# Mutations at the interface of an antibody Fv and a Fic-like C-terminal domain

The binder covers a largely helical surface of its target, together with the adjoining loops, where small hydrophobic patches lie among charged and polar side chains. The target is a Filamentation induced by cAMP protein Fic-like C-terminal domain-containing protein from Gammaproteobacteria, and the sequence shown may be a single domain of it.

Target sequence: MILRALEQSLTPQVTPQVTPQVGELLAALKGEMSREAIQGALQLQDRKSFRERYLQPALNAGWIEMTLPDKPNSRLQKYRLTAEGAALRRQQ

Starting antibody Fv: VH: QVQLVQSGAEVKKPGASVKVSCKASGYIYDALGTNWMRQAPGQGLEWMGWIVGDDGWTTYADKFQGRVTFTLDTSISTAYMELSRLRSDDTAVYYCARKSLQPETKLFVISIWGQGTLVTVSS VL: DVVMTQSPLSLPVTLGQPASISCRSSQSLVNGDGKSELHWYLQKPGQSPQLLIYLASNRASGVPDRFSGSGSGTDFTLKISRVEAEDVGVYYCMQGLQFPLTFGQGTKLEIK

Predicted starting complex, target first:
Amino acid sequence: MILRALEQSLTPQVTPQVTPQVGELLAALKGEMSREAIQGALQLQDRKSFRERYLQPALNAGWIEMTLPDKPNSRLQKYRLTAEGAALRRQQ
Amino acid sequence: QVQLVQSGAEVKKPGASVKVSCKASGYIYDALGTNWMRQAPGQGLEWMGWIVGDDGWTTYADKFQGRVTFTLDTSISTAYMELSRLRSDDTAVYYCARKSLQPETKLFVISIWGQGTLVTVSS
Amino acid sequence: DVVMTQSPLSLPVTLGQPASISCRSSQSLVNGDGKSELHWYLQKPGQSPQLLIYLASNRASGVPDRFSGSGSGTDFTLKISRVEAEDVGVYYCMQGLQFPLTFGQGTKLEIK
């Protein structure tokens, strides 16, 4: 049973849960965007709340990635969907 | 202040489909999306899913997957929920709901609800 | 799915007396910001739900200060210090941490 095999494969593995905040971030992300551009598109005023409720969870889930992973604090840093994040959107 | 206005009550036979509209007042650019809930008579609230973004990305509750479709017409600020292959236990009030900014904390929380649309499914 | 459990399901209260409603989640509701994604709604007879308390303890705008929320993680309480006639309705807790969003069964508050 293909469906049961998928369920067994997903169930014992740690699969990140989609949060409403991460879903909103994924919907707002177009191409490559700076942290400030994403936060502005979400109309969020609190930088710490944005980072902790939206950005970091999306990174941890593997649905977005940094364009400059070797320089995480760069002012030139941008974010984009990963292949996994794009596939999540495609299944809609 | 955003308000959500839903389409009127509907009476349907089993096997039919129903499409409920939810129009937002004012301007909406919106990464926050629209949630759909339902409430059977005398019962509690049940989340059906969520639609977000200009291209209408969706997440459906497993119970409704394959029977429900959400769509969005951004030109008229209206979201739609269509439920197919109706049966009598689909009789419920259907709500759309959206986040709005809470001024004391500047956080968004689901706080704007449409007035509800009664869908009655009977032979 | 996160299961939300309310108690009591029926709550008759004498006017002017306090009321307390419990809500428990099957898993922690603490978000990345350290806040619990637990919200309380009141559905008055014939009306849509209205937000009372968000993130466990914040009163929504216009909600009287006789309403208070507390708790963190998995165990939450809504309190009404002095019940008034306008408080009649069904109270729901809802978790907003993850999809699917889930509600408690509801607590029907009535004046006895």
């Amino acid at each position: 049973m293909i469906l049961r095999a998928l369920e067994q494969s997903l169930t014992p593995q740690v699969t990140p849960q989609v949060t409403p905040q991460v879903g909103e971030l994924l919907a707002a992300l177009k191409g490559e965007m700076s942290r400030e551009a994403i936060q502005g598109a979400l109309q969020l005023q609190d930088r710490k709340s944005f980072r902790e409720r939206y950005l970091q969870p999306a990174l941890n889930a593997g649905w977005i990635e940094m364009t400059l992973p070797d320089k995480p604090n760069s002012r030139l840093q941008k974010y984009r969907l990963t292949a996994e994040g794009a596939a999540l959107r495609r299944q809609q | 202040q955003v308000q959500l206005v839903q389409s009127g009550a509907e009476v349907k036979k089993p096997g039919a489909s129903v499409k409920v509209s939810c129009k937002a007042s004012g301007y909406i650019y919106d990464a926050l999306g629209t949630n759909w809930m339902r409430q059977a008579p005398g019962q509690g609230l049940e989340w059906m899913g969520w639609i977000v973004g200009d291209d209408g990305w969706t997440t459906y509750a497993d119970k409704f997957q394959g029977r429900v479709t959400f769509t969005l017409d951004t030109s008229i600020s209206t979201a739609y929920m269509e439920l197919s292959r109706l049966r009598s236990d689909d009789t419920a009030v259907y709500y759309c709901a959206r986040k709005s900014l809470q001024p004391e904390t500047k956080l968004f929380v689901i706080s704007i609800w449409g007035q509800g649309t009664l869908v009655t499914v009977s032979s | 799915d996160v299961v939300m459990t309310q108690s009591p399901l029926s709550l008759p209260v004498t006017l002017g007396q306090p009321a307390s409603i419990s809500c428990r989640s099957s898993q922690s509701l603490v978000n990345g910001d350290g806040k619990s994604e637990l919200h309380w709604y009141l559905q008055k007879p014939g009306q849509s739900p209205q937000l009372l308390i968000y993130l466990a303890s914040n009163r929504a705008s216009g909600v009287p200060d006789r309403f208070s929320g507390s708790g963190s993680g998995t165990d939450f309480t809504l309190k009404i210090s002095r019940v008034e006639a306008e408080d009649v309705g069904v109270y729901y807790c809802m978790q907003g941490l993850q999809f699917p969003l889930t509600f408690g069964q509801g607590t029907k508050l009535e004046i006895k």

Binder residues carry the prefix H: or L: for the heavy or light chain, and residues without a prefix belong to the target. Numbering is sequential along each chain and follows no antibody scheme. All structures and effects on binding described here are computed, not measured.

In the starting design, H:Trp50, H:Val52 and H:Trp57 of CDR-H2 rest against the target helix spanning Gly23 to Ala27. Salt bridges join H:Lys99 to Glu24, H:Asp55 to Arg89 and L:Glu37 to Arg53, while CDR-L3 runs alongside Gln17 to Pro20. Each variant is built on and compared with the baseline, the best design up to that point.

## 1. H:glycine 53 to glutamate

Mutating H:glycine 53 to glutamate is predicted to destabilize the complex severely, and the baseline stands. This CDR-H2 glycine has no steady contact with the target, and the variant cannot be placed on the target reliably. A large charged side chain may crowd or distort the loop that presents H:Val52 and H:Trp57, although no dependable structure supports that inference.

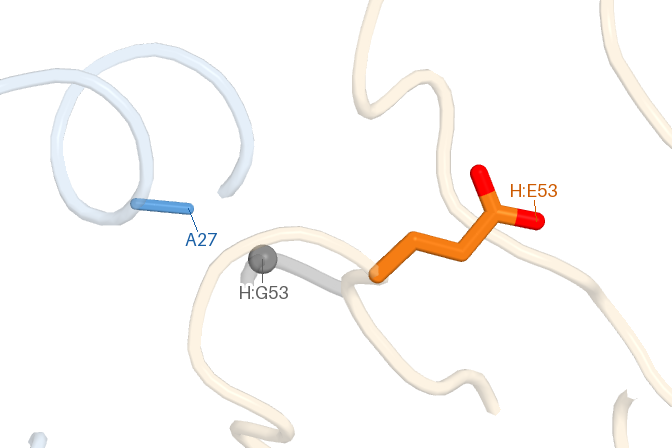
H:glycine 53 to glutamate, overlaid on the baseline pose near target Ala27, with the old residue in gray, the new in orange and the target in blue. The close-ups each come from a single predicted structure, whose polar contacts are dashed; the discussion ignores those that don't recur across predictions.

## 2. H:lysine 106 to glycine

A large destabilization is predicted for H:lysine 106 to glycine, so the lysine stays. It sits in CDR-H3 and only grazes Gln45, and without it the binding arrangement becomes uncertain. So faint a contact does not explain the effect. Glycine allows the backbone more freedom and may leave the loop less well organized.

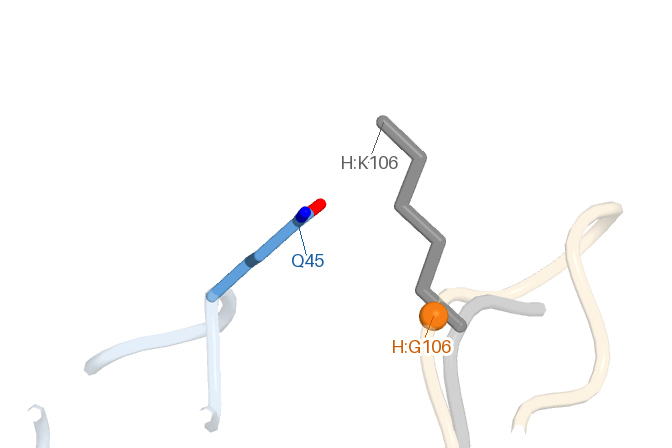
H:lysine 106 to glycine, beside target Gln45.

## 3. H:aspartate 55 to glutamate

Changing H:aspartate 55 to glutamate leaves predicted stability about the same and is not adopted. The CDR-H2 aspartate forms a salt bridge with Arg89, whereas glutamate, one methylene longer, finds no consistent partner. The bridge therefore seems to contribute little, as is common for ion pairs that compete with water.

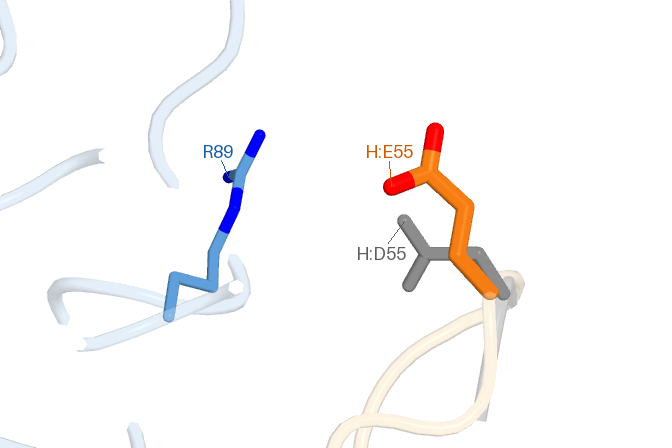
H:aspartate 55 to glutamate, with target Arg89.

## 4. L:glycine 96 to alanine

The mutation L:glycine 96 to alanine is predicted to stabilize the complex and enters the baseline. In CDR-L3, glycine brushes Pro20 and Gln21, and alanine brushes only Pro20. The clearer change is in CDR-L1, where L:Asp33 gains a salt bridge with Arg53 and loses a repulsive approach to the charge of Glu52. The added methyl group may restrict CDR-L3 and indirectly settle its neighbor into a better charge pairing.

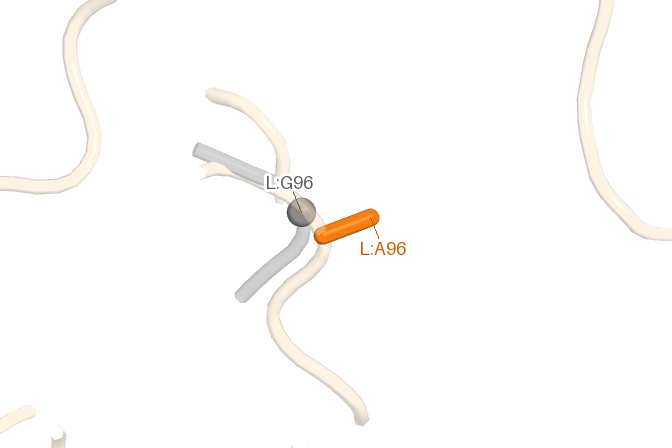
L:glycine 96 to alanine, with no target residue near enough to be shown.

## 5. L:glutamine 98 to isoleucine

Converting L:glutamine 98 to isoleucine is predicted to stabilize the complex, and this variant becomes the baseline. With L:Ala96 present, the glutamine makes only glancing contact with Gln17 and Pro20. Isoleucine lies against Gln17, Val18 and Thr19, and the adjacent L:Phe99 recovers the backbone hydrogen bond to Val18 seen in the starting design. A branched nonpolar side chain probably fits this target loop more closely than a flexible amide does.

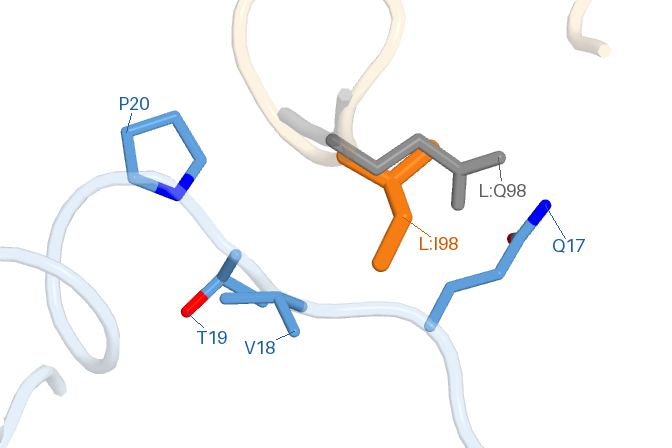
L:glutamine 98 to isoleucine, alongside target Gln17, Val18, Thr19 and Pro20.

## 6. L:serine 36 to asparagine

No appreciable change in stability is predicted for L:serine 36 to asparagine, and serine is retained. Neither residue makes a lasting contact with the target from this CDR-L1 position, which is consistent with a neutral exchange of small polar side chains.

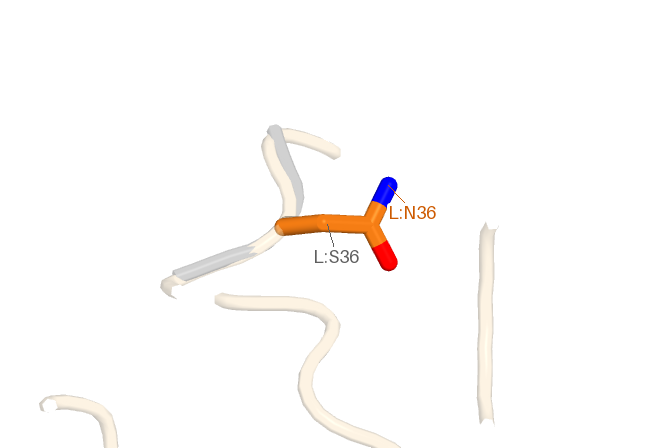
L:serine 36 to asparagine, with no target residue within drawing distance.

## 7. H:phenylalanine 108 to aspartate

The variant carrying H:phenylalanine 108 to aspartate is predicted to form a complex about as stable as the baseline and is set aside. The CDR-H3 phenylalanine rests on Gln43 and Leu44. Aspartate still touches Leu44, forms a salt bridge and a backbone hydrogen bond with Arg53, and both contacts and hydrogen bonds to Tyr54.

Elsewhere, H:Leu32 reaches Leu42, and H:Gly33 and H:Val52 engage Glu24, but H:Tyr29 loses its hydrogen bond to Ala41 and its packing against Leu42 and Gln43. These losses, with the cost of removing water from a carboxylate, may cancel the gains.

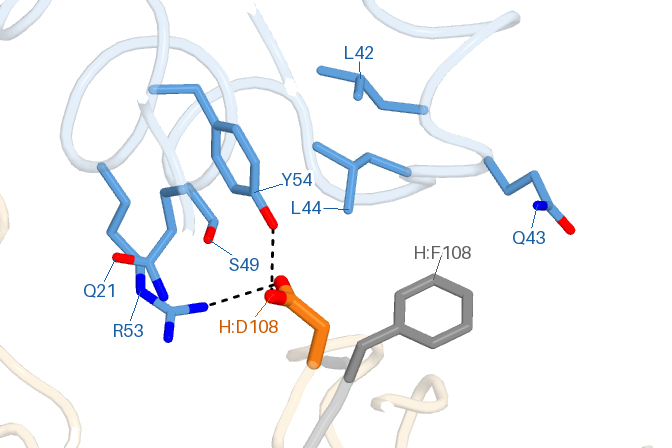
H:phenylalanine 108 to aspartate, among target residues including Gln43, Leu44, Arg53 and Tyr54.

## 8. L:isoleucine 98 to leucine

Predicted stability is essentially unaffected by L:isoleucine 98 to leucine, so isoleucine remains. Leucine keeps the contact with Gln17 but gives up Val18 and Thr19. L:Phe99 also stops packing against Val18, while H:Leu107 comes to rest on Arg53. The position appears to accept either aliphatic isomer, which suggests that isoleucine's particular contacts are not all required.

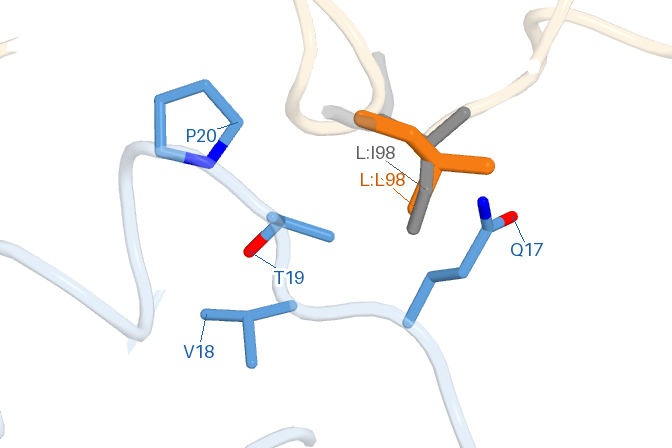
L:isoleucine 98 to leucine, next to target Gln17 through Pro20.

## 9. H:lysine 106 to arginine

Mutating H:lysine 106 to arginine is predicted to destabilize the complex, and the baseline is kept. Arginine turns the marginal contact with Gln45 into a hydrogen bond, but nearby H:Phe108 loses its packing against Gln43. The bulkier guanidinium group may shift CDR-H3. Since glycine also fares poorly here, lysine may matter more for the loop's conformation than for any direct contact.

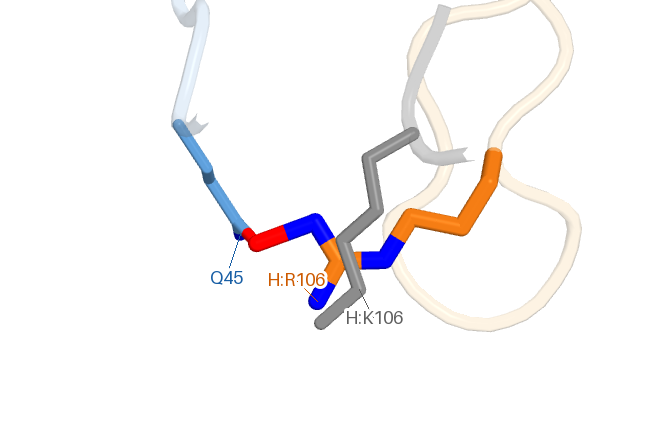
H:lysine 106 to arginine, near target Gln45.

## 10. L:phenylalanine 99 to isoleucine

A less stable complex is predicted for L:phenylalanine 99 to isoleucine, which is not carried forward. Both residues make the backbone hydrogen bond with Val18 and lie against Val18, Thr19 and Pro20. Farther away, L:Asn31 loses its hydrogen bond to Gln21, and H:Tyr29 loses its bond to Ala41 and its packing against Leu42.

New contacts of H:Trp50 with Pro20 and H:Val52 with Glu24, and a salt bridge from H:Asp55 to Lys30, evidently do not compensate. The aromatic ring may help set how the whole Fv sits on the target.

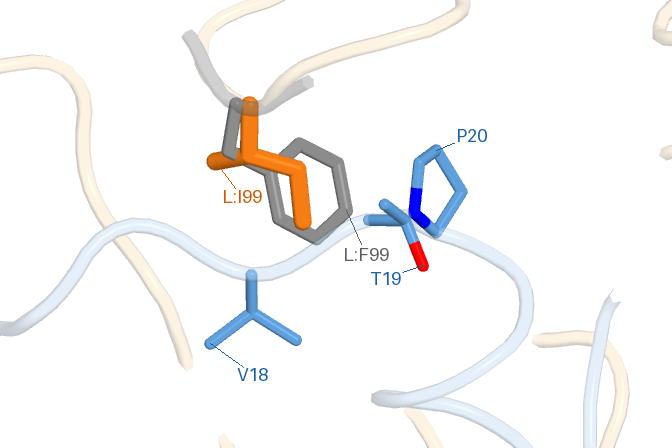
L:phenylalanine 99 to isoleucine, with target Val18, Thr19 and Pro20.

## 11. H:leucine 32 to glycine

Changing H:leucine 32 to glycine is predicted to destabilize the complex greatly, and leucine is kept. Either residue only skims Glu24. With glycine, however, H:Tyr29 in the same CDR-H1 loop loses its hydrogen bond to Ala41 and its packing against Leu42 and Gln43, while H:Phe108 gains contact with Pro20. A similar loss at H:Tyr29 is tolerated in variant 7, so it is unlikely to be the whole explanation. Leucine plausibly supports the shape of the loop.

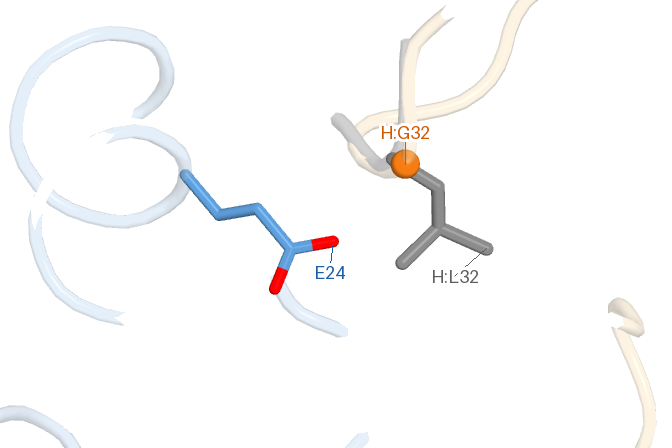
H:leucine 32 to glycine, beside target Glu24.

## 12. L:phenylalanine 99 to leucine

The mutation L:phenylalanine 99 to leucine is predicted to destabilize the complex and is dropped. Leucine preserves the backbone bond and the packing against Val18 and Pro20, but no longer reaches Thr19. The heavy chain gains the same contacts as with isoleucine. L:Asn31 again loses its bond to Gln21, and packing is lost between H:Tyr29 and Leu42 and between L:Asp33 and Glu52. Together, the two aliphatic replacements suggest that this site depends on the ring's size or flat shape as well as its hydrophobicity.

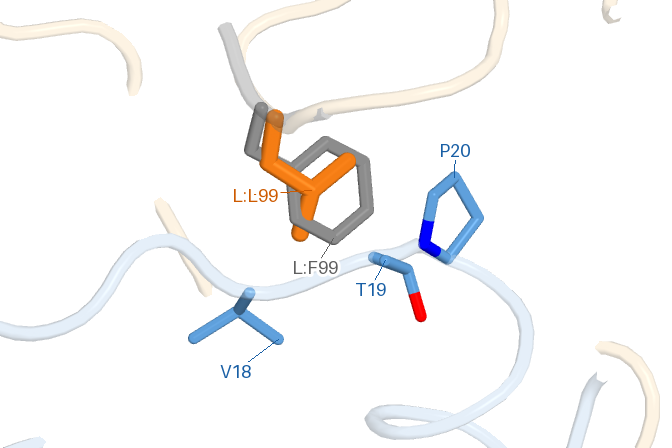
L:phenylalanine 99 to leucine, facing target Val18, Thr19 and Pro20.

## 13. L:asparagine 31 to histidine

With L:asparagine 31 to histidine, predicted stability stays roughly level and the baseline is unchanged. The CDR-L1 asparagine hydrogen bonds to Gln21. Histidine instead leans on Gln21 and Arg53 and hydrogen bonds to the latter, and L:Asp33 gains a bond to Ser49. Meanwhile L:Ile98 loses contact with Gln17, and L:Phe99 loses its backbone bond to Val18. Gains in CDR-L1 appear to be offset in CDR-L3.

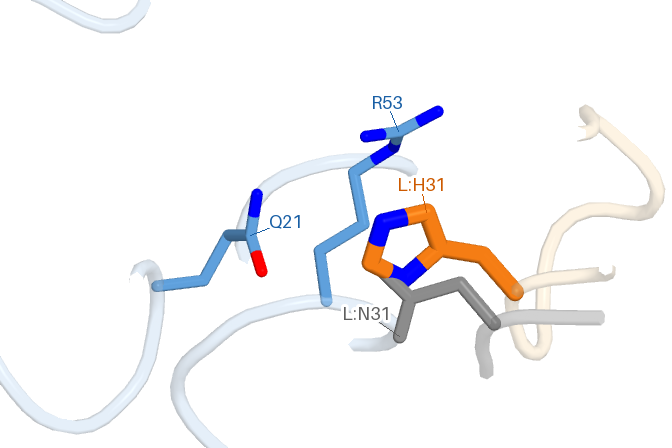
L:asparagine 31 to histidine, with target Gln21 and Arg53.

## 14. H:tyrosine 29 to arginine

Mutating H:tyrosine 29 to arginine is predicted neither to stabilize nor to destabilize the complex appreciably, and it is not adopted. The CDR-H1 tyrosine lies against Ala41, Leu42 and Gln43 and hydrogen bonds to their backbone, where a target helix gives way to a loop. Arginine retains only packing against Gln43. The tyrosine's extensive contacts thus seem to bring little net benefit.

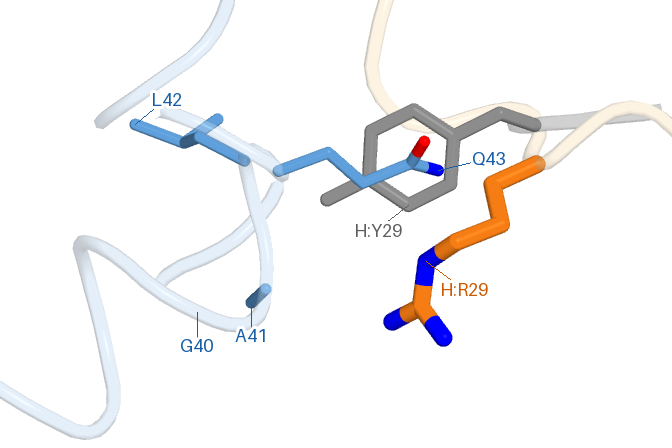
H:tyrosine 29 to arginine, near target Gly40, Ala41, Leu42 and Gln43.

## 15. H:tyrosine 29 to asparagine

Changing H:tyrosine 29 to asparagine is predicted to stabilize the complex, giving a new baseline. Asparagine gives up the tyrosine's contacts with Ala41, but hydrogen bonds to the Leu42 backbone and to Gln43, against which it also rests. H:Ala31 now meets Leu42, although H:Phe108 loses contact with Gln43. The short amide may let CDR-H1 approach more closely than tyrosine or arginine allows while still satisfying the polar groups at the helix end.

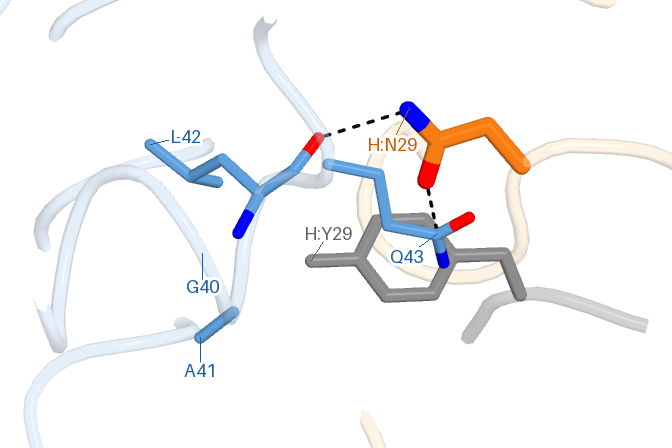
H:tyrosine 29 to asparagine, alongside target Gly40 through Gln43.

## The resulting design and the target's preferences

The best design combines L:glycine 96 to alanine, L:glutamine 98 to isoleucine and H:tyrosine 29 to asparagine. Its complex is predicted to be far more stable than that of the starting design, and its interface is modelled with confidence.

Final sequence: VH: QVQLVQSGAEVKKPGASVKVSCKASGYINDALGTNWMRQAPGQGLEWMGWIVGDDGWTTYADKFQGRVTFTLDTSISTAYMELSRLRSDDTAVYYCARKSLQPETKLFVISIWGQGTLVTVSS VL: DVVMTQSPLSLPVTLGQPASISCRSSQSLVNGDGKSELHWYLQKPGQSPQLLIYLASNRASGVPDRFSGSGSGTDFTLKISRVEAEDVGVYYCMQALIFPLTFGQGTKLEIK

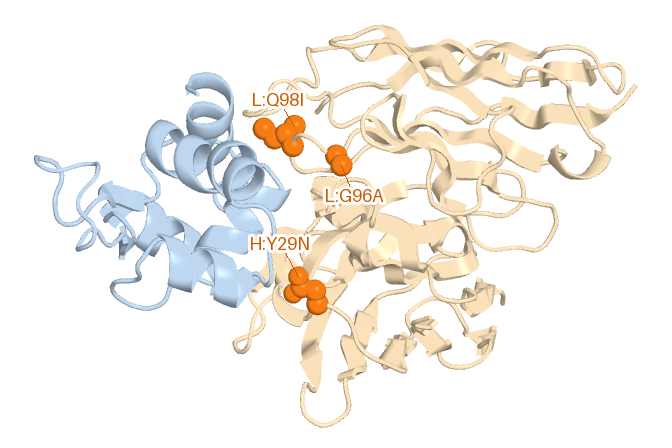
The whole final complex, with the target in pale blue, the binder in pale orange and the side chains that differ from the start as orange spheres.

The predictions favor a binder that meets the target's Gln17 to Pro20 stretch with a branched aliphatic side chain at L:98 and phenylalanine at L:99, supported by alanine at L:96. At Leu42 and Gln43, they favor a short hydrogen-bonding amide at H:29. The modelled interface also rests on H:Trp50, H:Val52 and H:Trp57 along Gly23 to Ala27, with H:Trp57 extending to Leu88 and Arg89. Complementary charges complete it, with H:Lys99 opposite Glu24 and both L:Asp33 and L:Glu37 opposite Arg53. These CDR-H2 packing residues and charged partners are not varied, so their importance is inferred from structure alone.

Positions H:55, H:108, L:31 and L:36 tolerate the replacements examined, without predicted gain. The predictions argue against glutamate in place of H:Gly53, glycine at H:32 or H:106, arginine at H:106, and isoleucine or leucine at L:99. The largest predicted losses arise at residues that scarcely touch the target, so the favored binder preserves the residues that appear to shape its heavy-chain loops as well as those that make contact.